# Substitutions in a minibinder against a bacterial phenylacetic acid degradation protein

The target was a bacterial phenylacetic acid degradation protein.

Target sequence: MDFEKSFHPFADLLGFEITQCSNGESVCSVEHHIKLNNTNQVVHGGVIYSLADTGMGAALFSMLEKGERCATIEIKITYFRPSGPHKLVCESRVLKKGKRVAMTESDVYCNGELVAKATGSFAMFSMPRDI

Starting binder sequence: MKEGKKISIDVFWLYMVVKFEFDDKVDYLERVAEKHPNFKELKKVTDKAFALKKKKLEEIEEYAYTPKEIKKYYDEFMREFKKLKKEFEKIKAQ

Every structure described here, and every gain, loss or lack of change in binding, was computed rather than measured.

## p.Trp13Ser

Versus its parent, the starting design, the p.Trp13Ser mutant was predicted to be much the stronger binder. In the binder's first helix, Trp13 had rested against target Phe7 and His8, whereas serine touched only Phe7. Meanwhile, binder Phe12 reached target Ala58 and Phe61, and binder Met1 formed a backbone hydrogen bond with target Cys21. Removing the bulky indole may have let the helix settle more closely. This mutant became the parent, the best design so far and the basis for further substitutions.

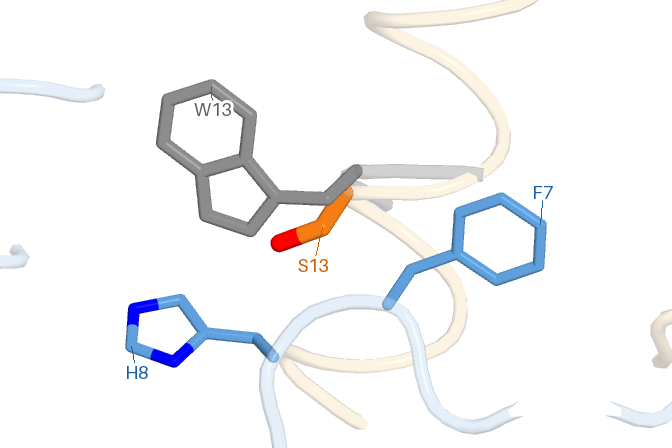
The p.Trp13Ser site beside target Phe7 and His8, with the old side chain gray, the new one orange and target residues blue. Dashes in these pictures mark polar contacts in a single prediction; some don't hold up in repeat predictions, and the text doesn't count them.

## p.Lys6His

For p.Lys6His, the computed verdict on binding was strongly unfavorable. Lys6, in the binder's N-terminal loop, had lain against target Thr19 and formed a salt bridge with target Glu17. The mutant could not be placed reliably on the target, perhaps because histidine, shorter and mostly uncharged, could not sustain that ion pair. Lysine was kept.

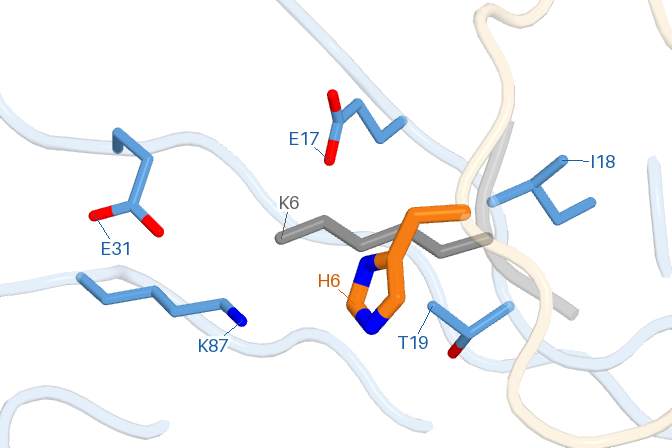
The p.Lys6His site with target Glu17, Ile18, Thr19, Glu31 and Lys87.

## p.Phe12Tyr

Carrying p.Phe12Tyr, the binder was expected to bind far less readily. From the first helix, Phe12 had covered target Ile18, Cys21, Ala58 and Phe61. Tyrosine lost the Ala58 contact, and binder Lys19 parted from target Phe61. The added hydroxyl was probably hard to accommodate on this nonpolar patch, and the parent stood.

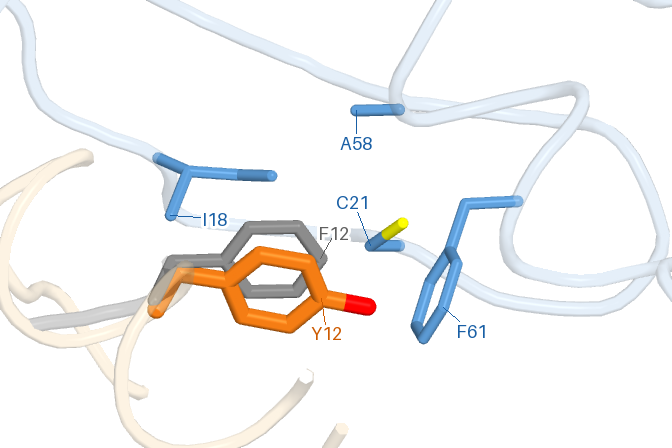
The p.Phe12Tyr site with target Ile18, Cys21, Ala58 and Phe61.

## p.Ile7Tyr

Taken on its own, p.Ile7Tyr appeared in the model to disfavor binding severely. Binder Ile7, a loop residue, had both nestled against target Ile18 and shared a backbone hydrogen bond with it. With tyrosine, no dependable bound arrangement emerged, and the substitution was dropped. A large ring may fit poorly where the two backbones meet.

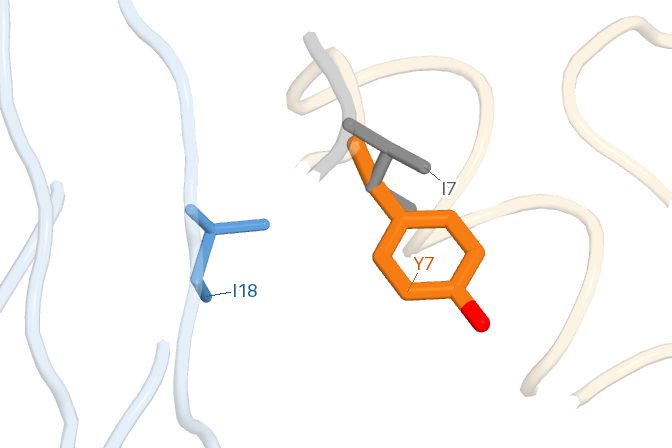
The p.Ile7Tyr site beside target Ile18.

## p.Ser13Glu and p.Asp27Asn

Under p.Ser13Glu and p.Asp27Asn, both in the first helix, predicted affinity moved sharply downward. Glu13 added contacts with target His8 and Phe61, including a hydrogen bond to the histidine, but neutral Asn27 gave up the aspartate's salt bridges to target Lys66 and Arg129. Backbone hydrogen bonds from binder Met1 to target Cys21 and from binder Ile9 to target Phe16 also disappeared. Renewed bulk at position 13, the lost ion pairs, or both could have been responsible. Neither substitution was retained.

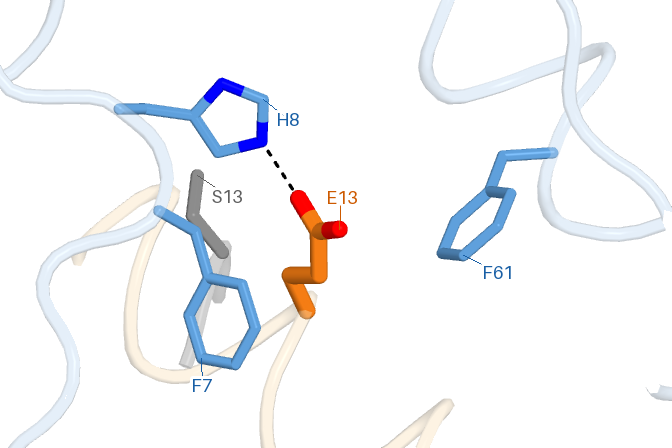
The p.Ser13Glu site with target Phe7, His8 and Phe61.

## p.Phe20Asn

The p.Phe20Asn substitution left computed affinity about as it was. Phe20, in the binder's first helix, had touched target Phe61 and Arg69, and asparagine kept only Arg69. The aromatic contact seemed dispensable, possibly because other binder residues also covered Phe61. The parent was unchanged.

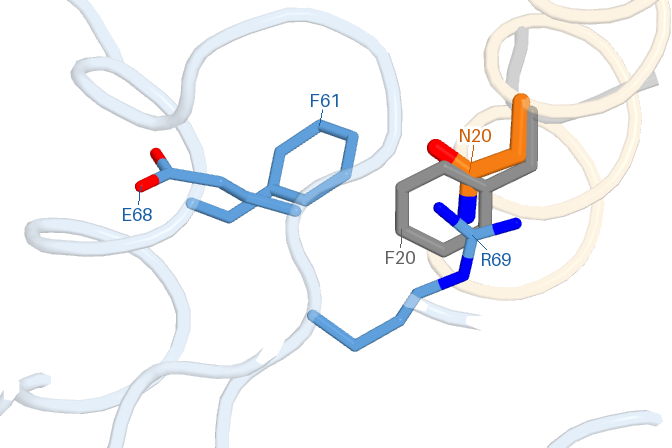
The p.Phe20Asn site with target Phe61, Glu68 and Arg69.

## p.Ile7Met

Compared with the parent, the p.Ile7Met mutant was predicted to be a far weaker binder. Isoleucine had held the binder's loop against target Ile18, but methionine gave no trustworthy model of the complex. Hydrophobicity alone therefore seemed insufficient: the β-branched isoleucine may favor the extended backbone needed for pairing, as flexible methionine would do less well. Ile7 stayed.

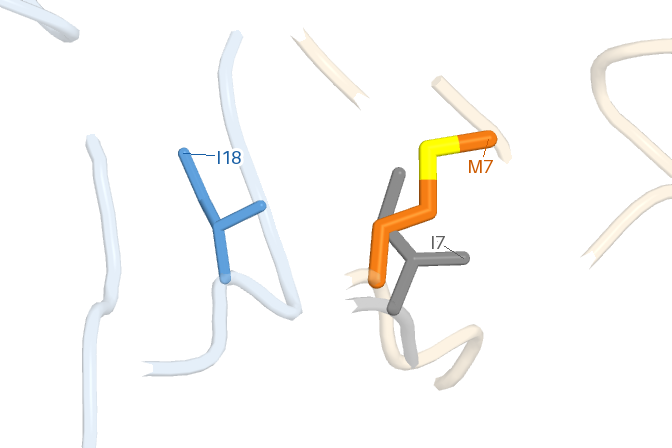
The p.Ile7Met site beside target Ile18.

## p.Leu14Ala and p.Phe50Asp

For p.Leu14Ala with p.Phe50Asp, the predicted effect on binding was favorable. In the first helix, Leu14 had contacted target Phe3 and Phe7; alanine kept Phe7, while binder Val18 now met Phe3. Position 50, in the second helix, had no persistent contact with the target before or after. Target Arg129 lost its salt bridge to binder Asp27 but also its proximity to the like-charged binder Arg31, and other like charges drew closer.

These mixed changes did not clearly explain the gain, and neither substitution could be credited alone. Both were carried into the new parent.

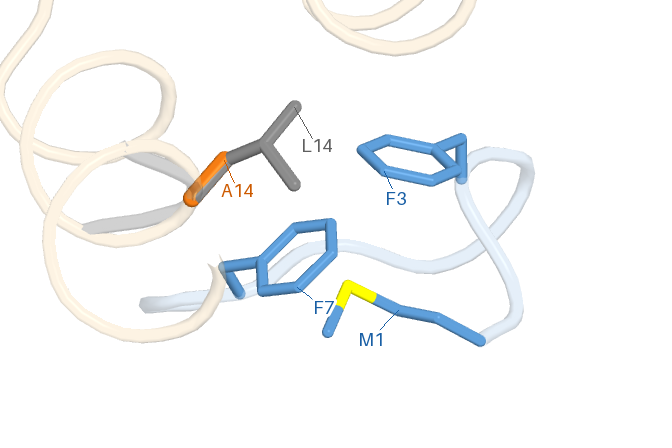
The p.Leu14Ala site with target Met1, Phe3 and Phe7.

## p.Lys71Trp

With p.Lys71Trp, the binder was expected to engage the target less readily. Lys71, in the binder's third helix, had leaned on target Phe3, and tryptophan did the same without gaining a partner. The contacts offered no clear cause for the decline, and lysine was retained.

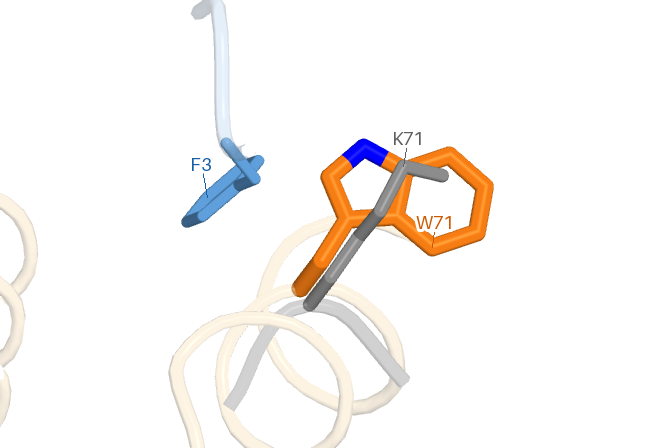
The p.Lys71Trp site beside target Phe3.

## p.Lys71Val

By itself, p.Lys71Val was computed to disfavor binding strongly. Valine touched target Met1 as well as Phe3, but the surrounding packing suffered: binder Val17 lost target Met1, and binder Val18 and Ile70 lost target Phe3. A short, branched side chain, less suited to a helix than lysine, may have shifted how the first and third helices met the target's N-terminus. The mutant was set aside.

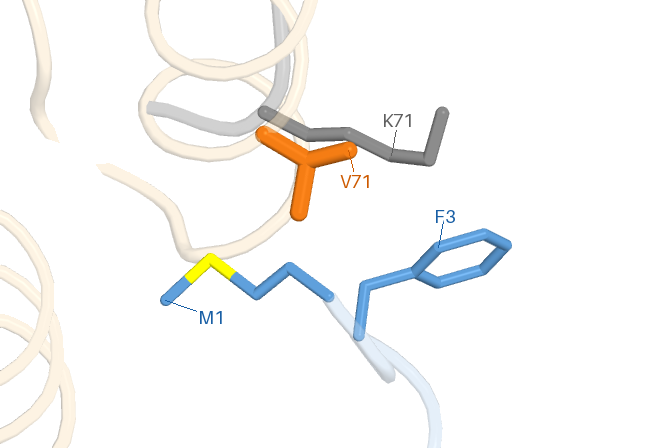
The p.Lys71Val site with target Met1 and Phe3.

## p.Asp27Leu

Under p.Asp27Leu, modelled affinity moved upward. In this parent, Asp27 of the first helix lay against target Lys66 but no longer formed a salt bridge. Leucine kept that contact, plausibly matching the hydrocarbon stem of the lysine while avoiding the cost of partly burying an unpaired carboxylate. This mutant became the parent.

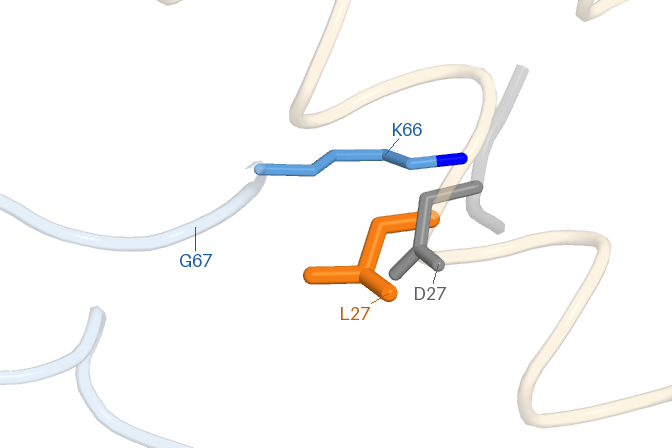
The p.Asp27Leu site with target Lys66 and Gly67.

## p.Ile9Asp

The p.Ile9Asp substitution greatly weakened predicted affinity. Early in the first helix, Ile9 had sat among target His8, Ala11, Phe16, Glu17, Ile18 and Thr54, with a backbone hydrogen bond to Phe16. The mutant found no convincing position on the target and was discarded. A carboxylate would probably be costly to bury in this largely nonpolar pocket.

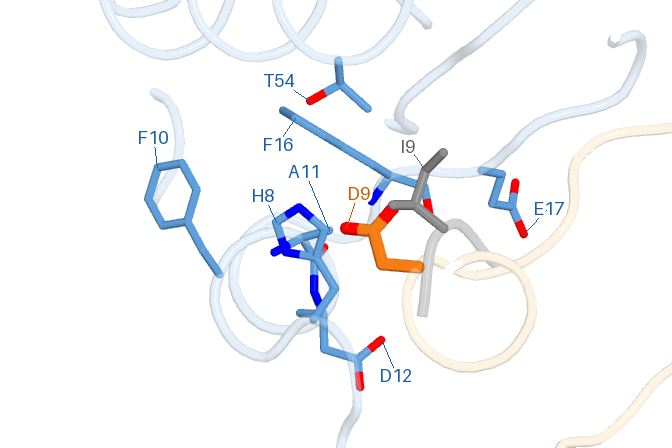
The p.Ile9Asp mutant laid onto the parent's pose, with target His8, Phe10, Ala11, Asp12, Phe16, Glu17 and Thr54.

## p.Glu30Asp and p.Ile70Arg

Against the parent, the mutant bearing p.Glu30Asp and p.Ile70Arg was predicted to be the weaker binder. Asp30, in the first helix, preserved the salt bridge to target Lys66, and Arg70, in the third, preserved the contact with target Phe3. Farther away, binder Met1 lost its backbone hydrogen bond to target Cys21 and touched target Gln20, while binder Pro67 met target Glu4. The lost bond may have mattered, but it could not be traced to either substitution. Neither was kept.

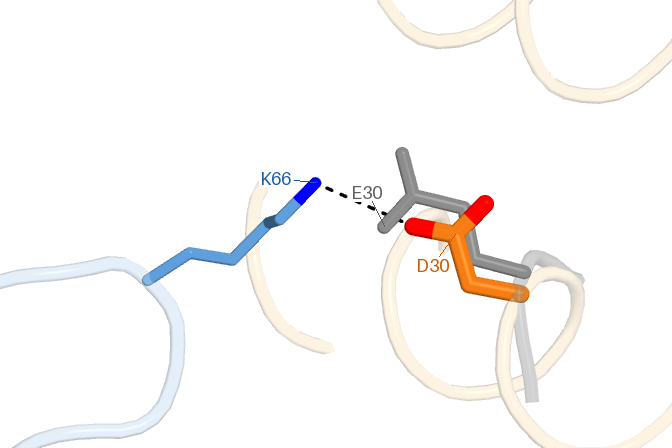
The p.Glu30Asp site beside target Lys66.

## p.Phe20Asn and p.Pro67Lys

For p.Phe20Asn together with p.Pro67Lys, the computed binding verdict was neutral. Asn20 kept target Arg69 but gave up Phe61 and Leu64, and binder Phe12 also lost target Phe61. In the third helix, Lys67 retained proline's contact with target Phe3, reached target Phe7 and hydrogen-bonded to the backbone of target Lys5. Gains and losses may have cancelled, or each may have been small. The parent remained in place.

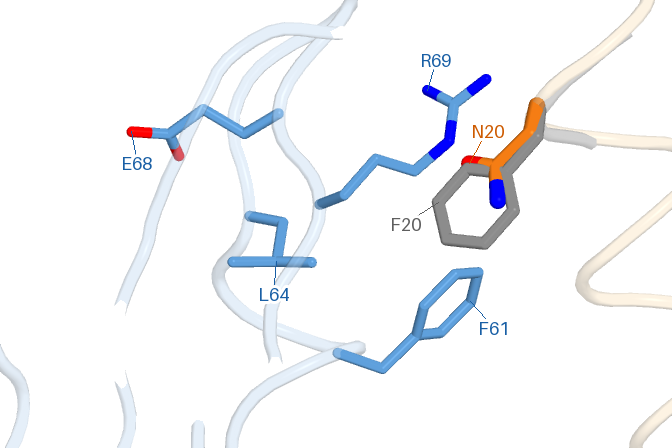
The p.Phe20Asn site with target Phe61, Leu64, Glu68 and Arg69.

## p.Ile7Ser

Bearing p.Ile7Ser, the binder was expected to bind less readily. Serine maintained the loop's backbone hydrogen bond with target Ile18 but lost the packing against it. Together with the tyrosine and methionine mutants, this suggested that a small side chain could preserve the pairing, longer ones disturbed it, and isoleucine supplied both pairing and nonpolar contact. Serine was not adopted.

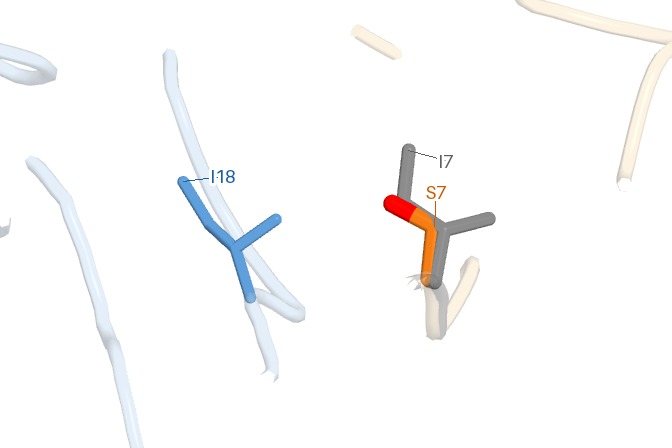
The p.Ile7Ser site beside target Ile18.

## p.Phe12Arg

In isolation, p.Phe12Arg was predicted to disfavor binding heavily. Where phenylalanine had spanned target Ile18, Cys21, Ala58 and Phe61, arginine left the binder's placement uncertain. As with tyrosine, a larger and more polar side chain seemed ill suited to that hydrophobic surface. Phe12 was kept.

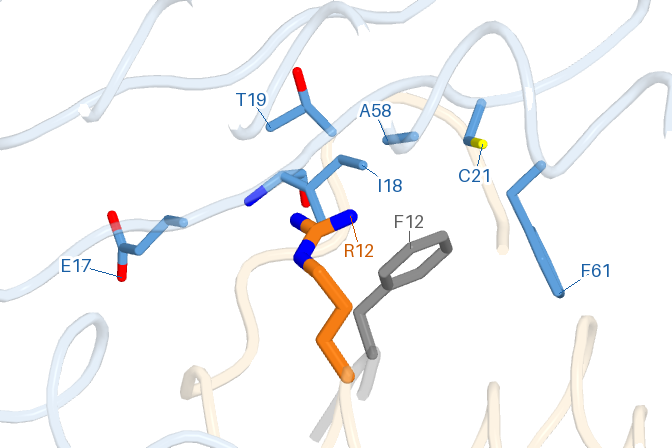
The p.Phe12Arg mutant laid onto the parent's pose, with target Glu17, Ile18, Thr19, Cys21, Ala58 and Phe61.

## p.Lys71Phe

With p.Lys71Phe, computed affinity fell. The new ring lost lysine's contact with target Phe3 and only grazed target Met1. Since tryptophan and valine had also fared worse, this third-helix site may prefer a flexible chain that can lie along Phe3 while leaving a charged tip in water. Lysine again stayed.

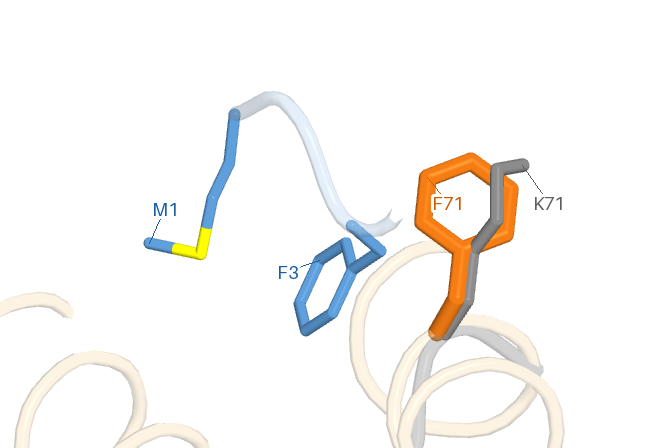
The p.Lys71Phe site with target Met1 and Phe3.

## p.Ile9Trp and p.Tyr74Phe

Combining p.Ile9Trp and p.Tyr74Phe weakened predicted affinity. Trp9 kept the backbone hydrogen bond to target Phe16 and most of the pocket contacts, exchanging target Glu17 for Cys28 and Ala58. In the third helix, Phe74 touched target Met1 and Phe3 just as tyrosine had. The indole may have been too large, or the tyrosine hydroxyl useful, but the contacts did not settle the matter. Both substitutions were dropped.

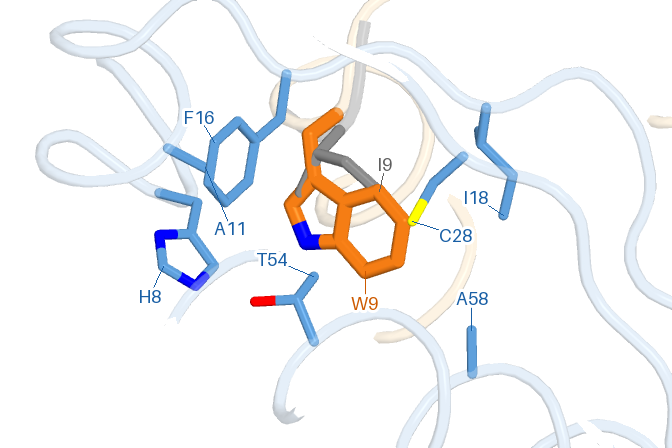
The p.Ile9Trp site with target His8, Ala11, Phe16, Ile18, Cys28, Thr54 and Ala58.

## p.Ile9Tyr

Versus the parent, the p.Ile9Tyr mutant was predicted to bind about equally well. Tyrosine likewise kept the backbone bond to target Phe16 and traded target Glu17 for Cys28 and Ala58, while binder Phe12 lost its own contact with Ala58. The pocket apparently had room for a ring, though perhaps partly at a neighbor's expense. The parent kept Ile9.

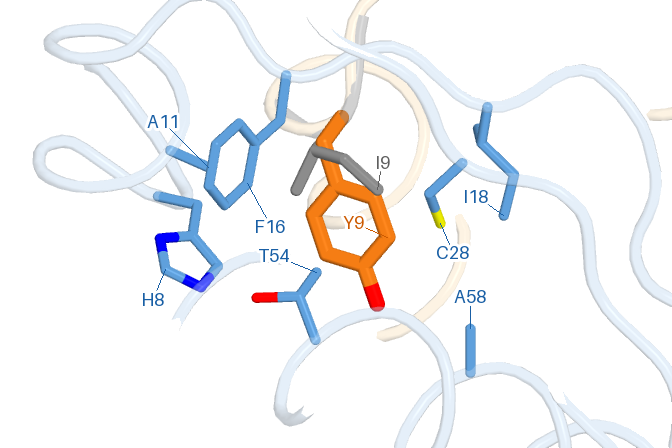
The p.Ile9Tyr site with target His8, Ala11, Phe16, Ile18, Cys28, Thr54 and Ala58.

## The design with p.Trp13Ser, p.Leu14Ala, p.Asp27Leu and p.Phe50Asp

The best design overall carried these four substitutions and was predicted to bind far better than the starting design. In its confidently modelled interface, binder Asp50, which had lacked a steady partner when introduced, joined binder Glu30 in forming a salt bridge to target Lys66.

Final binder sequence: MKEGKKISIDVFSAYMVVKFEFDDKVLYLERVAEKHPNFKELKKVTDKADALKKKKLEEIEEYAYTPKEIKKYYDEFMREFKKLKKEFEKIKAQ

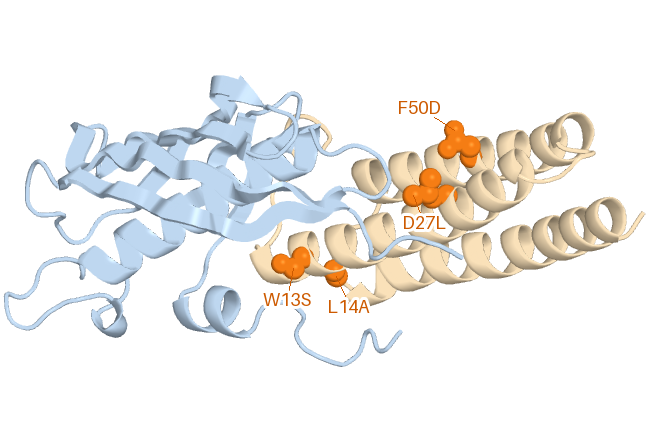
The whole final complex, with the target pale blue, the binder pale orange and the side chains that differ from the start as orange spheres.

## What the predictions favored in a binder

The predicted interface depended heavily on the binder's N-terminal loop and the beginning of its first helix. The predictions favored lysine at position 6 to pair with target Glu17, and isoleucine at position 7 to combine backbone pairing with packing against target Ile18. Position 9 called for an uncharged, largely hydrophobic side chain, with isoleucine and tyrosine about equal, and position 12 for phenylalanine on the patch between target Ile18 and Phe61.

Beyond that core, they favored a small serine at binder position 13 beside target Phe7, leucine over an unpaired aspartate at position 27 against target Lys66, and lysine at position 71 along target Phe3. Binder Ala14 and Asp50 were supported only as a pair, and position 20 did not need its ring.

The changes to avoid, on these predictions, were an acid at binder position 9, added polarity at 12, longer side chains at 7, bulk at 13, and the replacement of Lys6 by histidine or of Lys71 by hydrophobic residues.